User: What is the target, and where does the binder sit on it?

Expert: It is 5-carboxymethyl-2-hydroxymuconate isomerase from Alphaproteobacteria, possibly one domain of it. The site is an exposed strand edge and the helix beside it. Every structure and binding outcome here is computed, not measured.

User: Here is the target: MPHVIVEYSANLEDTLDVSGLIDDVHRCAIDSKVADIAAIRTRAERRSNARVGDGNPANAFVHVTARLRIGRSEEIRTALAEALLAVIDKRMTRAFEKHPTAITVEIEEIDNITARKNTVRSAAGRAA

And the starting minibinder, 86 residues long: QAAAASAAVARALRLLRRVVKEARRRAGKGGRSKRYTIEIWRNKDGSVSFMLTIETRSKDKGGRRRRRRVVIVVYRDRRKKKKKKQ

Computed backbone of the complex, before any changes:
Amino acid sequence: MPHVIVEYSANLEDTLDVSGLIDDVHRCAIDSKVADIAAIRTRAERRSNARVGDGNPANAFVHVTARLRIGRSEEIRTALAEALLAVIDKRMTRAFEKHPTAITVEIEEIDNITARKNTVRSAAGRAA
Amino acid sequence: QAAAASAAVARALRLLRRVVKEARRRAGKGGRSKRYTIEIWRNKDGSVSFMLTIETRSKDKGGRRRRRRVVIVVYRDRRKKKKKKQ
Repeated sequence: MPHVIVEYSANLEDTLDVSGLIDDVHRCAIDSKVADIAAIRTRAERRSNARVGDGNPANAFVHVTARLRIGRSEEIRTALAEALLAVIDKRMTRAFEKHPTAITVEIEEIDNITARKNTVRSAAGRAA
Repeated sequence: QAAAASAAVARALRLLRRVVKEARRRAGKGGRSKRYTIEIWRNKDGSVSFMLTIETRSKDKGGRRRRRRVVIVVYRDRRKKKKKKQ
């Protein structure tokens, strides 16, 4: 079940190899041993409407969220956060030359299996 | 510039390891971190700021769900302008 979600500001697309970053981030999730490889889902979203910091259009961000099932040790979660931050930093080498950038890594545990099954039950009115 | 970014990230990672190790030692009594957020900002003047946030979840005696957040540190590069001359 790990969902690894990369979001980045659109002003990075000329200096950030997004496909390569997705590969690196996915490898981090595999190597962290947080789950079977078949359960890992990694994706990226380009954000064309963003304000970062003081709003200067040169400011950029990269945000990676790893959403994990509850039960992984703090050591495993911390190691994953460190690995993710390292691969982002490596991929951002050219982008840093042009953009003040906020890099965020967020590790989040999900402990509500029912919420996962009922994501749109009440909103859709046709759960089940 | 690229090298400076890597050094800043390396410092943030070393601080993160220390803070998490200490938090784990203290949280051995039942508090469980549910979310870790590490943010690194590279500023125009070359300085680096970072913030580590740990969100924990626990329940109080009334059974009410309670979310507690601990914002750990905002670090700024304190390079001495006075330089060092050697």

How do they meet?

Expert: The binder's first strand pairs with target strand T101 to E109, while its first helix lies along the target helix bearing T78, E82 and L85. The best design so far is the baseline against which each variant is compared.

User: Does V9I/R32K/R57P leave the binder's affinity intact?

Expert: No, predicted affinity drops, and no reliable complex emerges. Binder V9 rested on target L85 and D89, R32 bound E109 and the R72 backbone, and R57 grazed D111. Proline may disrupt the binder's second strand, but the three mutations cannot be separated.

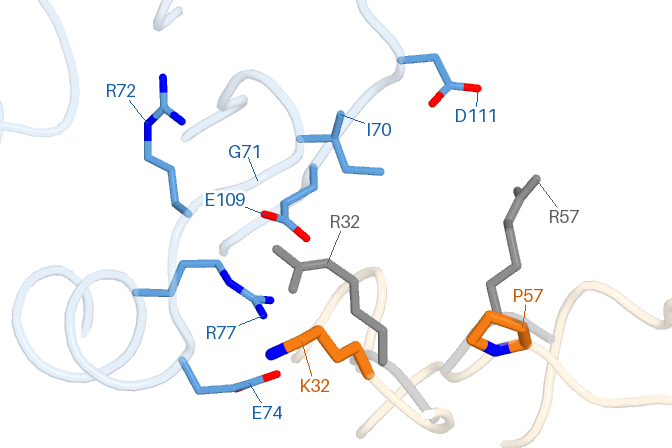
R32K/R57P near target R72, E109 and D111, with old side chains gray, new ones orange and target residues blue. These views use one predicted model apiece and draw its polar contacts as dashes; a bond that most other predictions lack is treated as absent in the text.

User: Does the binder bind better with V9L?

Expert: No, predicted binding is about the same. Leucine keeps the helix's contacts with target L85 and D89 and also reaches A86, so there seems to be spare room. V9 stays.

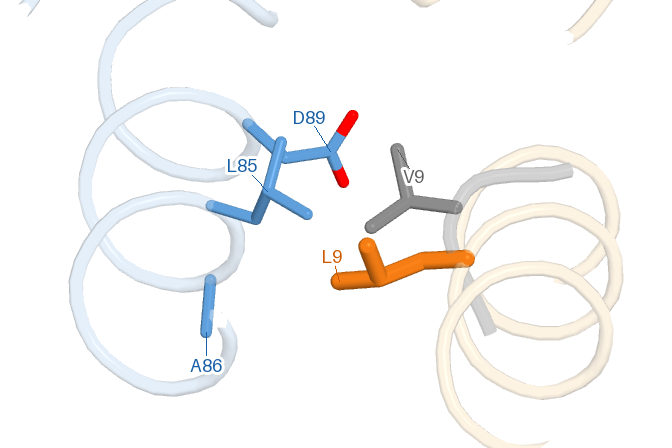
V9L beside target L85, A86 and D89.

User: Which direction does binding move with R32H?

Expert: Nowhere; the prediction stays flat. Histidine only brushes target E74, giving up the E109 salt bridge and the R72 hydrogen bond. It also removes a positive charge near target R77, which may offset those losses.

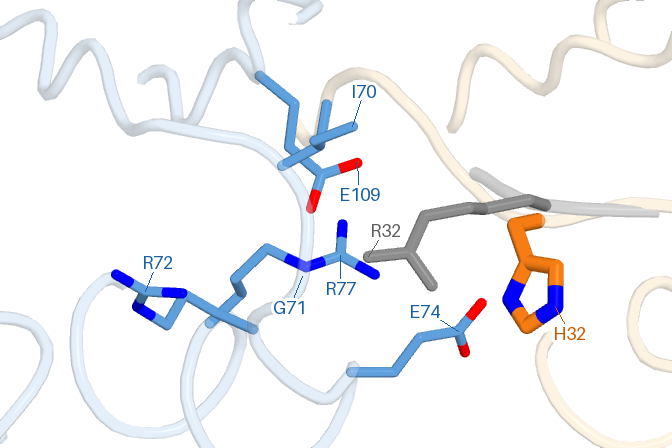
R32H near target R72, E74, R77 and E109.

User: Does affinity survive R35V/I38L/E39K?

Expert: No, it is predicted to drop, and the binder's placement becomes uncertain. All three sit in the pairing strand, where R35 formed salt bridges with target E106 and E108, I38 touched L85, and E39 skimmed A102 to T104. Valine cannot replace those salt bridges, though that is only one possible cause.

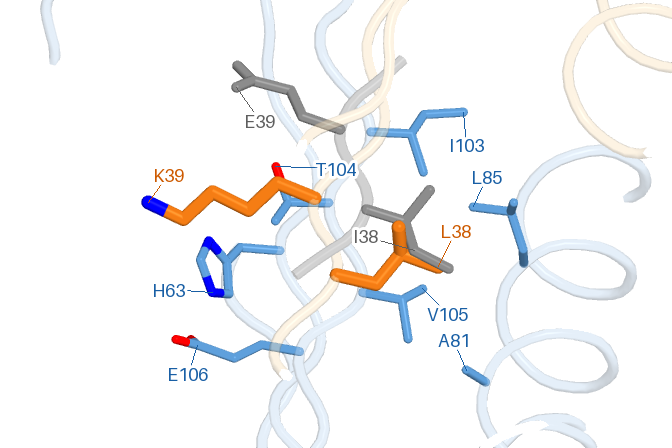
I38L/E39K, laid onto the earlier pose, near target L85, T104 and V105.

User: Does it bind better with K34Y?

Expert: Yes, the prediction is better, and this becomes the baseline. Tyrosine keeps the backbone pairing with target E109 but loses lysine's extra hydrogen bond, while binder Y36 gains contact with T78. Tyrosine favors strands, so it may steady this segment.

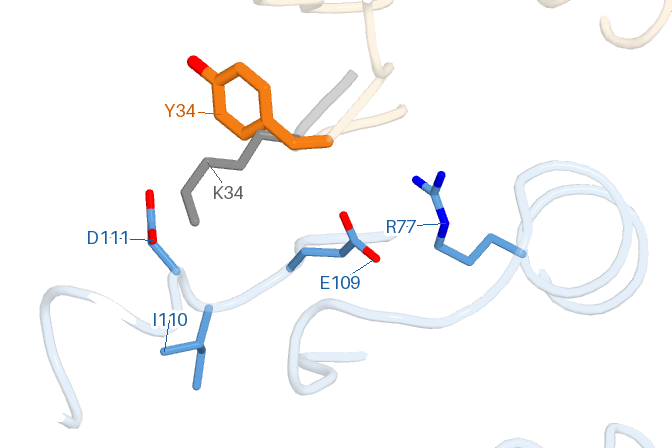
K34Y near target R77, E109 and D111.

User: Which way does binding go with S33Y?

Expert: Downward, in the prediction. Serine at the start of the binder strand hydrogen-bonded to target E74 and, through the backbone, to R77. Tyrosine lies against I70 instead, and binder R32 loses its bond to R72. The ring may be too bulky for serine's niche.

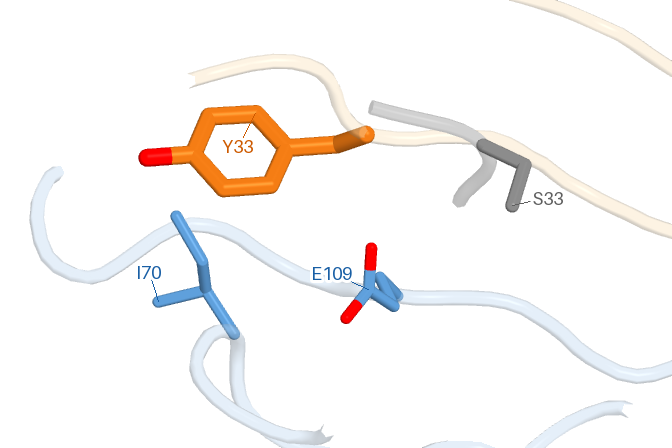
S33Y near target I70 and E109, with the old binder laid onto the new pose.

User: Does Y36L leave affinity intact?

Expert: Predicted affinity actually increases, so L36 joins the baseline. Tyrosine pressed against target R77, T78 and I107; leucine keeps just T78 and the backbone pairing with I107. Binder S33 gains a hydrogen bond to R77, E39 reaches T104, and R65 pairs with D111. A smaller hydrophobic residue may let the strand settle more comfortably.

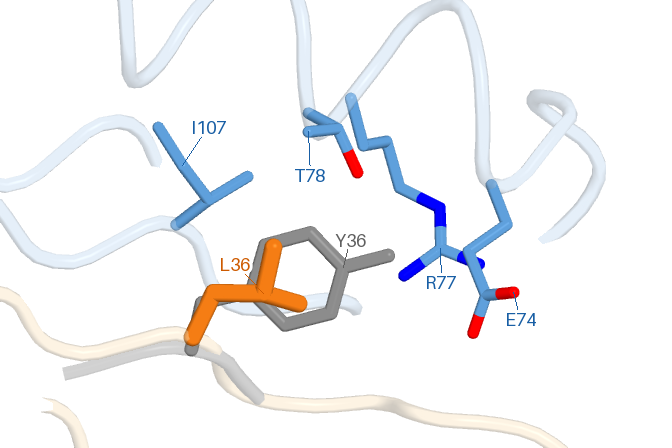
Y36L among target R77, T78 and I107.

User: Is binding better with Y34R?

Expert: No, it is predicted to be worse. Backbone pairing with target E109 persists, but farther along the strand binder I38 loses L85 and E39 loses T104. Both lysine and arginine trail tyrosine here, suggesting that a flexible positive side chain suits this spot near target R77 less well.

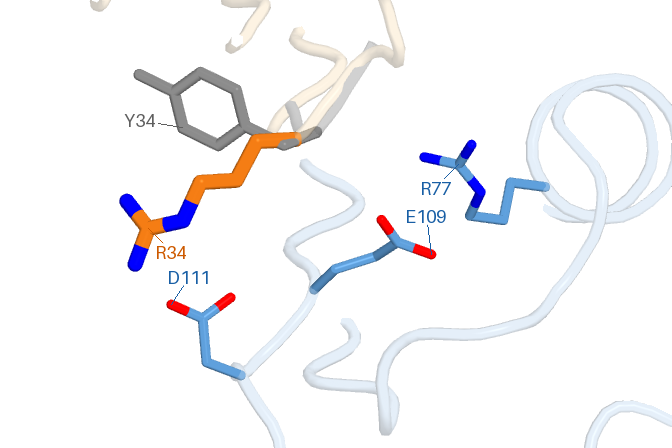
Y34R near target R77, E109 and D111.

User: Where does R24I/R32K/Y34F take binding?

Expert: Sharply downward in the prediction, and the binder shifts. Position 24 trades its salt bridge with target E74 for contact with T78, and position 32 loses R72 and E109. F34 touches A81 and pairs with I107 instead of E109, suggesting a slipped strand register. The salt bridge from binder R17 to E82 also goes. No single mutation can be blamed.

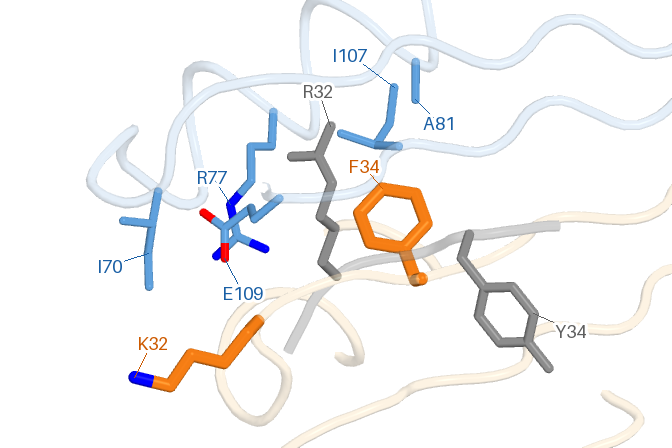
R32K/Y34F near target R77, A81, I107 and E109, with the old binder laid onto the new pose.

User: Does affinity hold with L36Q?

Expert: No, computed affinity drops. Glutamine keeps the backbone pairing with target I107 but loses T78, and binder helix residues V9 and L16 lose L85 and T78, respectively. A polar amide probably suits this sheltered spot between helix and strand poorly.

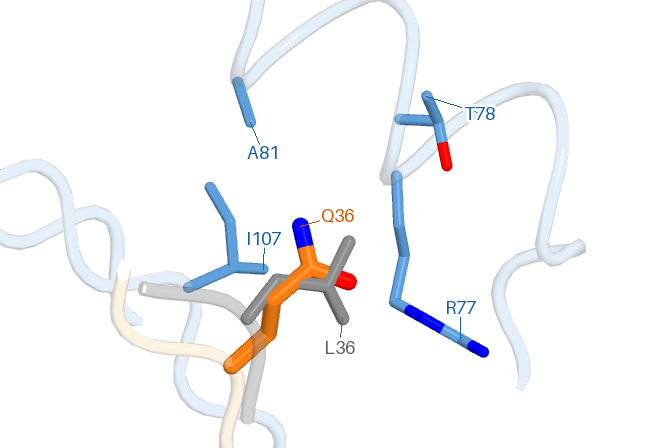
L36Q among target T78, A81 and I107.

User: Does the binder do better with I40V?

Expert: No, predicted binding is about the same, so I40 stays. Valine preserves both the contact with target L85 and the backbone pairing with I103. Isoleucine's extra carbon appears dispensable.

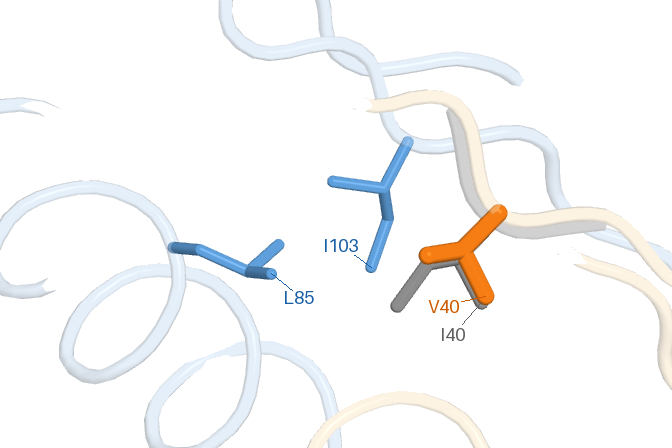
I40V beside target L85 and I103.

User: Which direction does binding move with R17F/L36F/R65F?

Expert: Downward, as modelled. Binder positions 17 and 65 lose salt bridges with target E82 and D111, and their rings touch E75 and barely reach I113, respectively. F36 contacts R77, T78, A81 and I107, more than leucine does. The lost charge pairs or renewed bulk at 36 could be responsible.

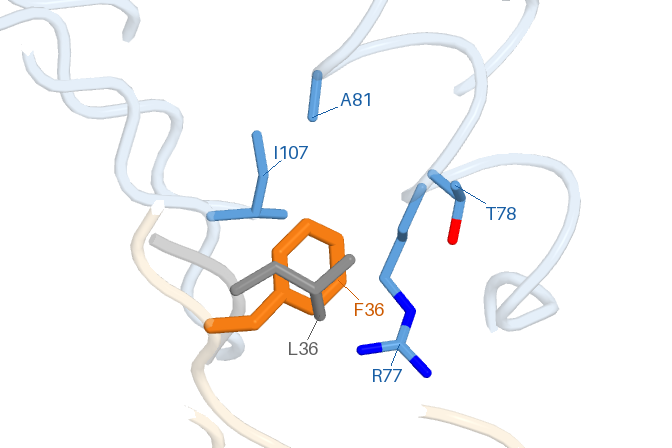
L36F among target R77, T78, A81 and I107.

User: Does S33D/Y34W/I40L leave affinity intact?

Expert: Yes, predicted affinity is intact, and the baseline stands. D33 forms a salt bridge with target R77 but sits near the like-charged E74. W34 keeps the E109 pairing, and L40 rests on I103 instead of L85. Gains and losses may cancel.

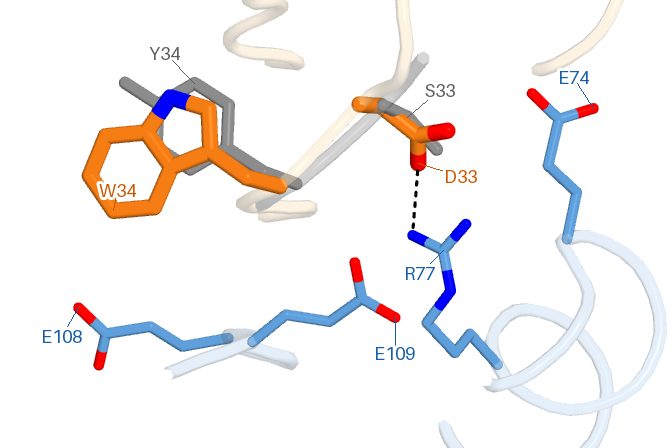
S33D/Y34W near target E74, R77 and E109.

User: Does it bind better with L13M/I40L/K44L?

Expert: Yes, predicted binding improves, and all three enter the baseline. In the binder helix, M13 keeps target E82 and swaps L85 for A86. L40 again moves from L85 to I103. Loop residue K44 had no lasting contact, whereas L44 lies against K98, H99 and P100, and binder W41 also picks up P100. This added nonpolar contact is a plausible cause, but no mutation is isolated.

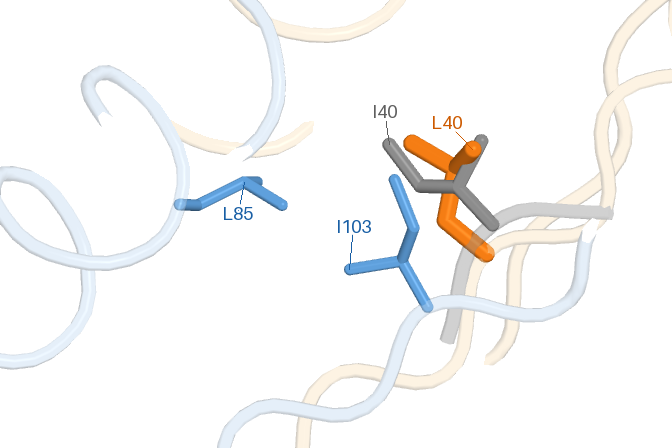
I40L beside target L85 and I103.

User: Which way does Q1S move binding?

Expert: Nowhere; computed binding stays flat. Neither residue at the binder's N-terminus holds a contact with the target, and Q1 remains.

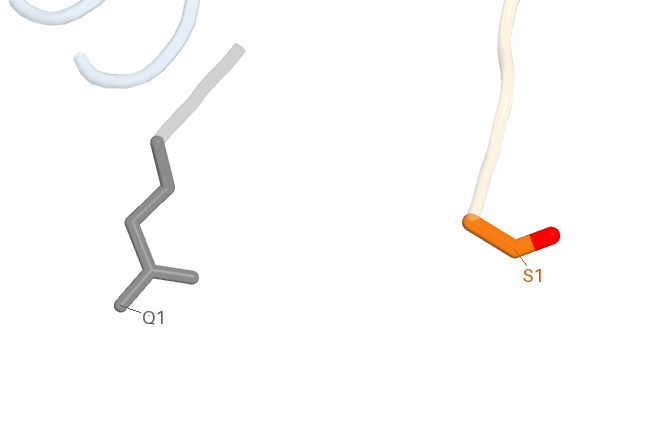
Q1S, with the old binder laid onto the new pose and no target residue close enough to draw.

User: Is affinity preserved with Q1S/V9L/K83V?

Expert: No, predicted affinity falls. Positions 1 and 83 stay off the interface, L9 touches target L85 and D89 as valine did, and binder S33 loses its packing against E74. Q1S was neutral alone, as was V9L on an earlier baseline, and the contacts offer no clear explanation.

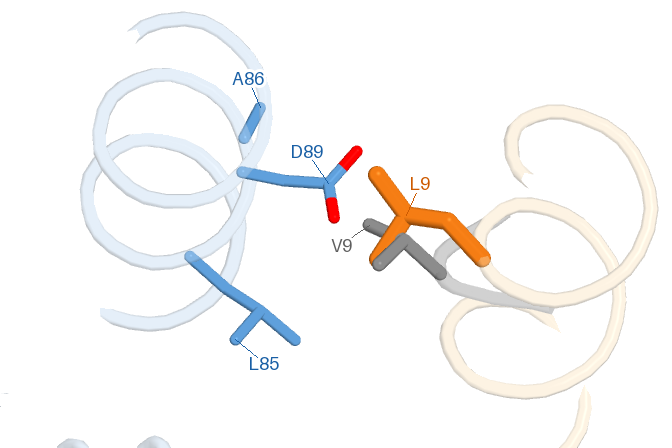
V9L near target L85, A86 and D89.

User: Is binding better with I38L?

Expert: No, the prediction is worse. Isoleucine touches both A81 and L85 on the target helix; leucine keeps L85 and the backbone pairing with V105 but loses A81. Isoleucine's branch near the backbone probably fits this gap better, and it also favors strands.

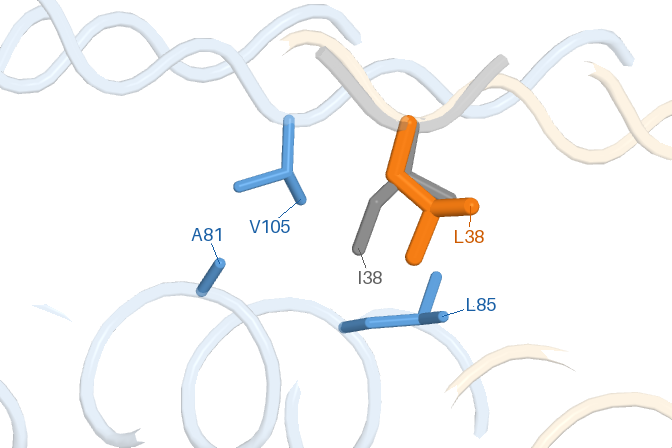
I38L beside target A81, L85 and V105.

User: Where does binding go with Q1I/S6K/R17I?

Expert: Downward, by prediction. Position 1 still makes no contact. K6 loses serine's hydrogen bonds to target D89 without forming a salt bridge, and I17 gives up the E82 salt bridge to rest on T78. Losing these two polar anchors may loosen the binder helix, though their shares are unknown.

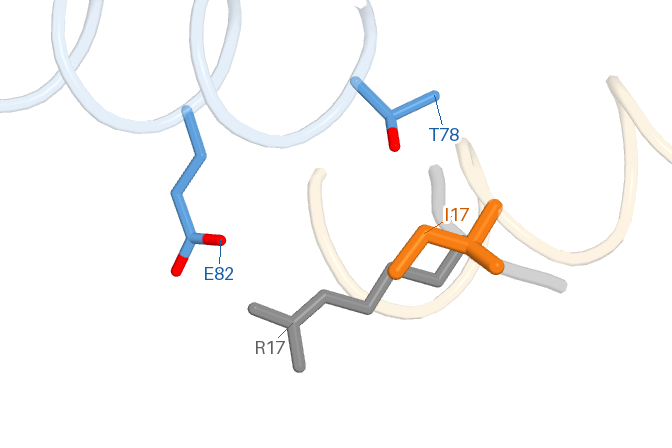
R17I near target T78 and E82.

User: Does S33I leave affinity intact?

Expert: Yes, predicted affinity is intact, and the baseline keeps S33. Isoleucine loses serine's side-chain hydrogen bonds but still lies against target E74 and keeps the backbone bond to R77. Given tyrosine's earlier setback, fit may matter more here than the hydroxyl.

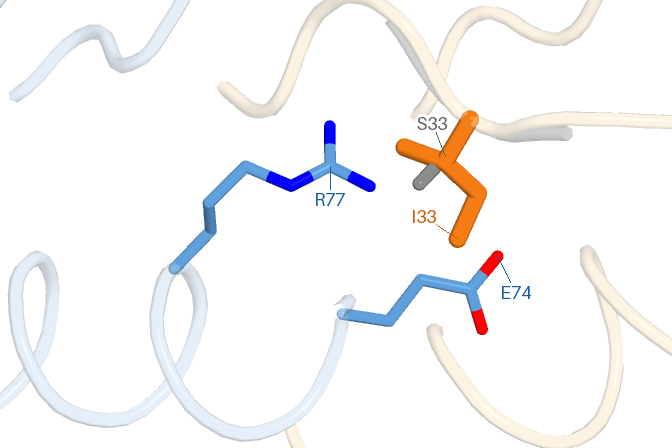
S33I beside target E74 and R77.

User: Which design is best overall?

Expert: The one carrying L13M/K34Y/Y36L/I40L/K44L. It is predicted to bind far better than the start, with a confidently modelled interface.

Its sequence is: QAAAASAAVARAMRLLRRVVKEARRRAGKGGRSYRLTIELWRNLDGSVSFMLTIETRSKDKGGRRRRRRVVIVVYRDRRKKKKKKQ

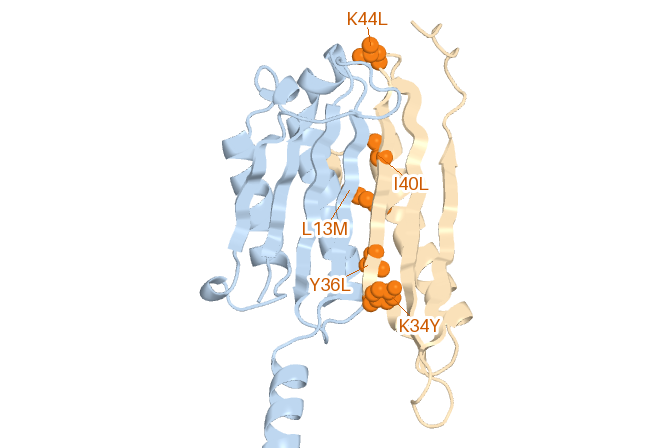
The final complex, with the target pale blue, the binder pale orange and side chains that differ from the start as orange spheres.

User: What does this target want from a binder?

Expert: The predictions favor a strand whose positions 34, 36, 38, 40 and 42 pair with target E109, I107, V105, I103 and T101. They prefer tyrosine at 34, leucine at 36 and isoleucine at 38, while 40 appears to accept several aliphatic residues. W41 and L44 cover the target loop around P100, though L44's benefit is seen only in combination.

The best design also lays binder V9, M13, L16 and V20 along the target helix and meets the acidic residues with polar partners: S6 at D89, R17 at E82, R24 at E74, and R35 at E106 and E108. Variants replacing these partners fare worse in the predictions, always with other mutations present.

The predictions disfavor tyrosine at 33, lysine or arginine at 34, glutamine or tyrosine at 36, and leucine at 38. They reward side chains that fit while keeping the strand in register, more than those that simply touch more of the target.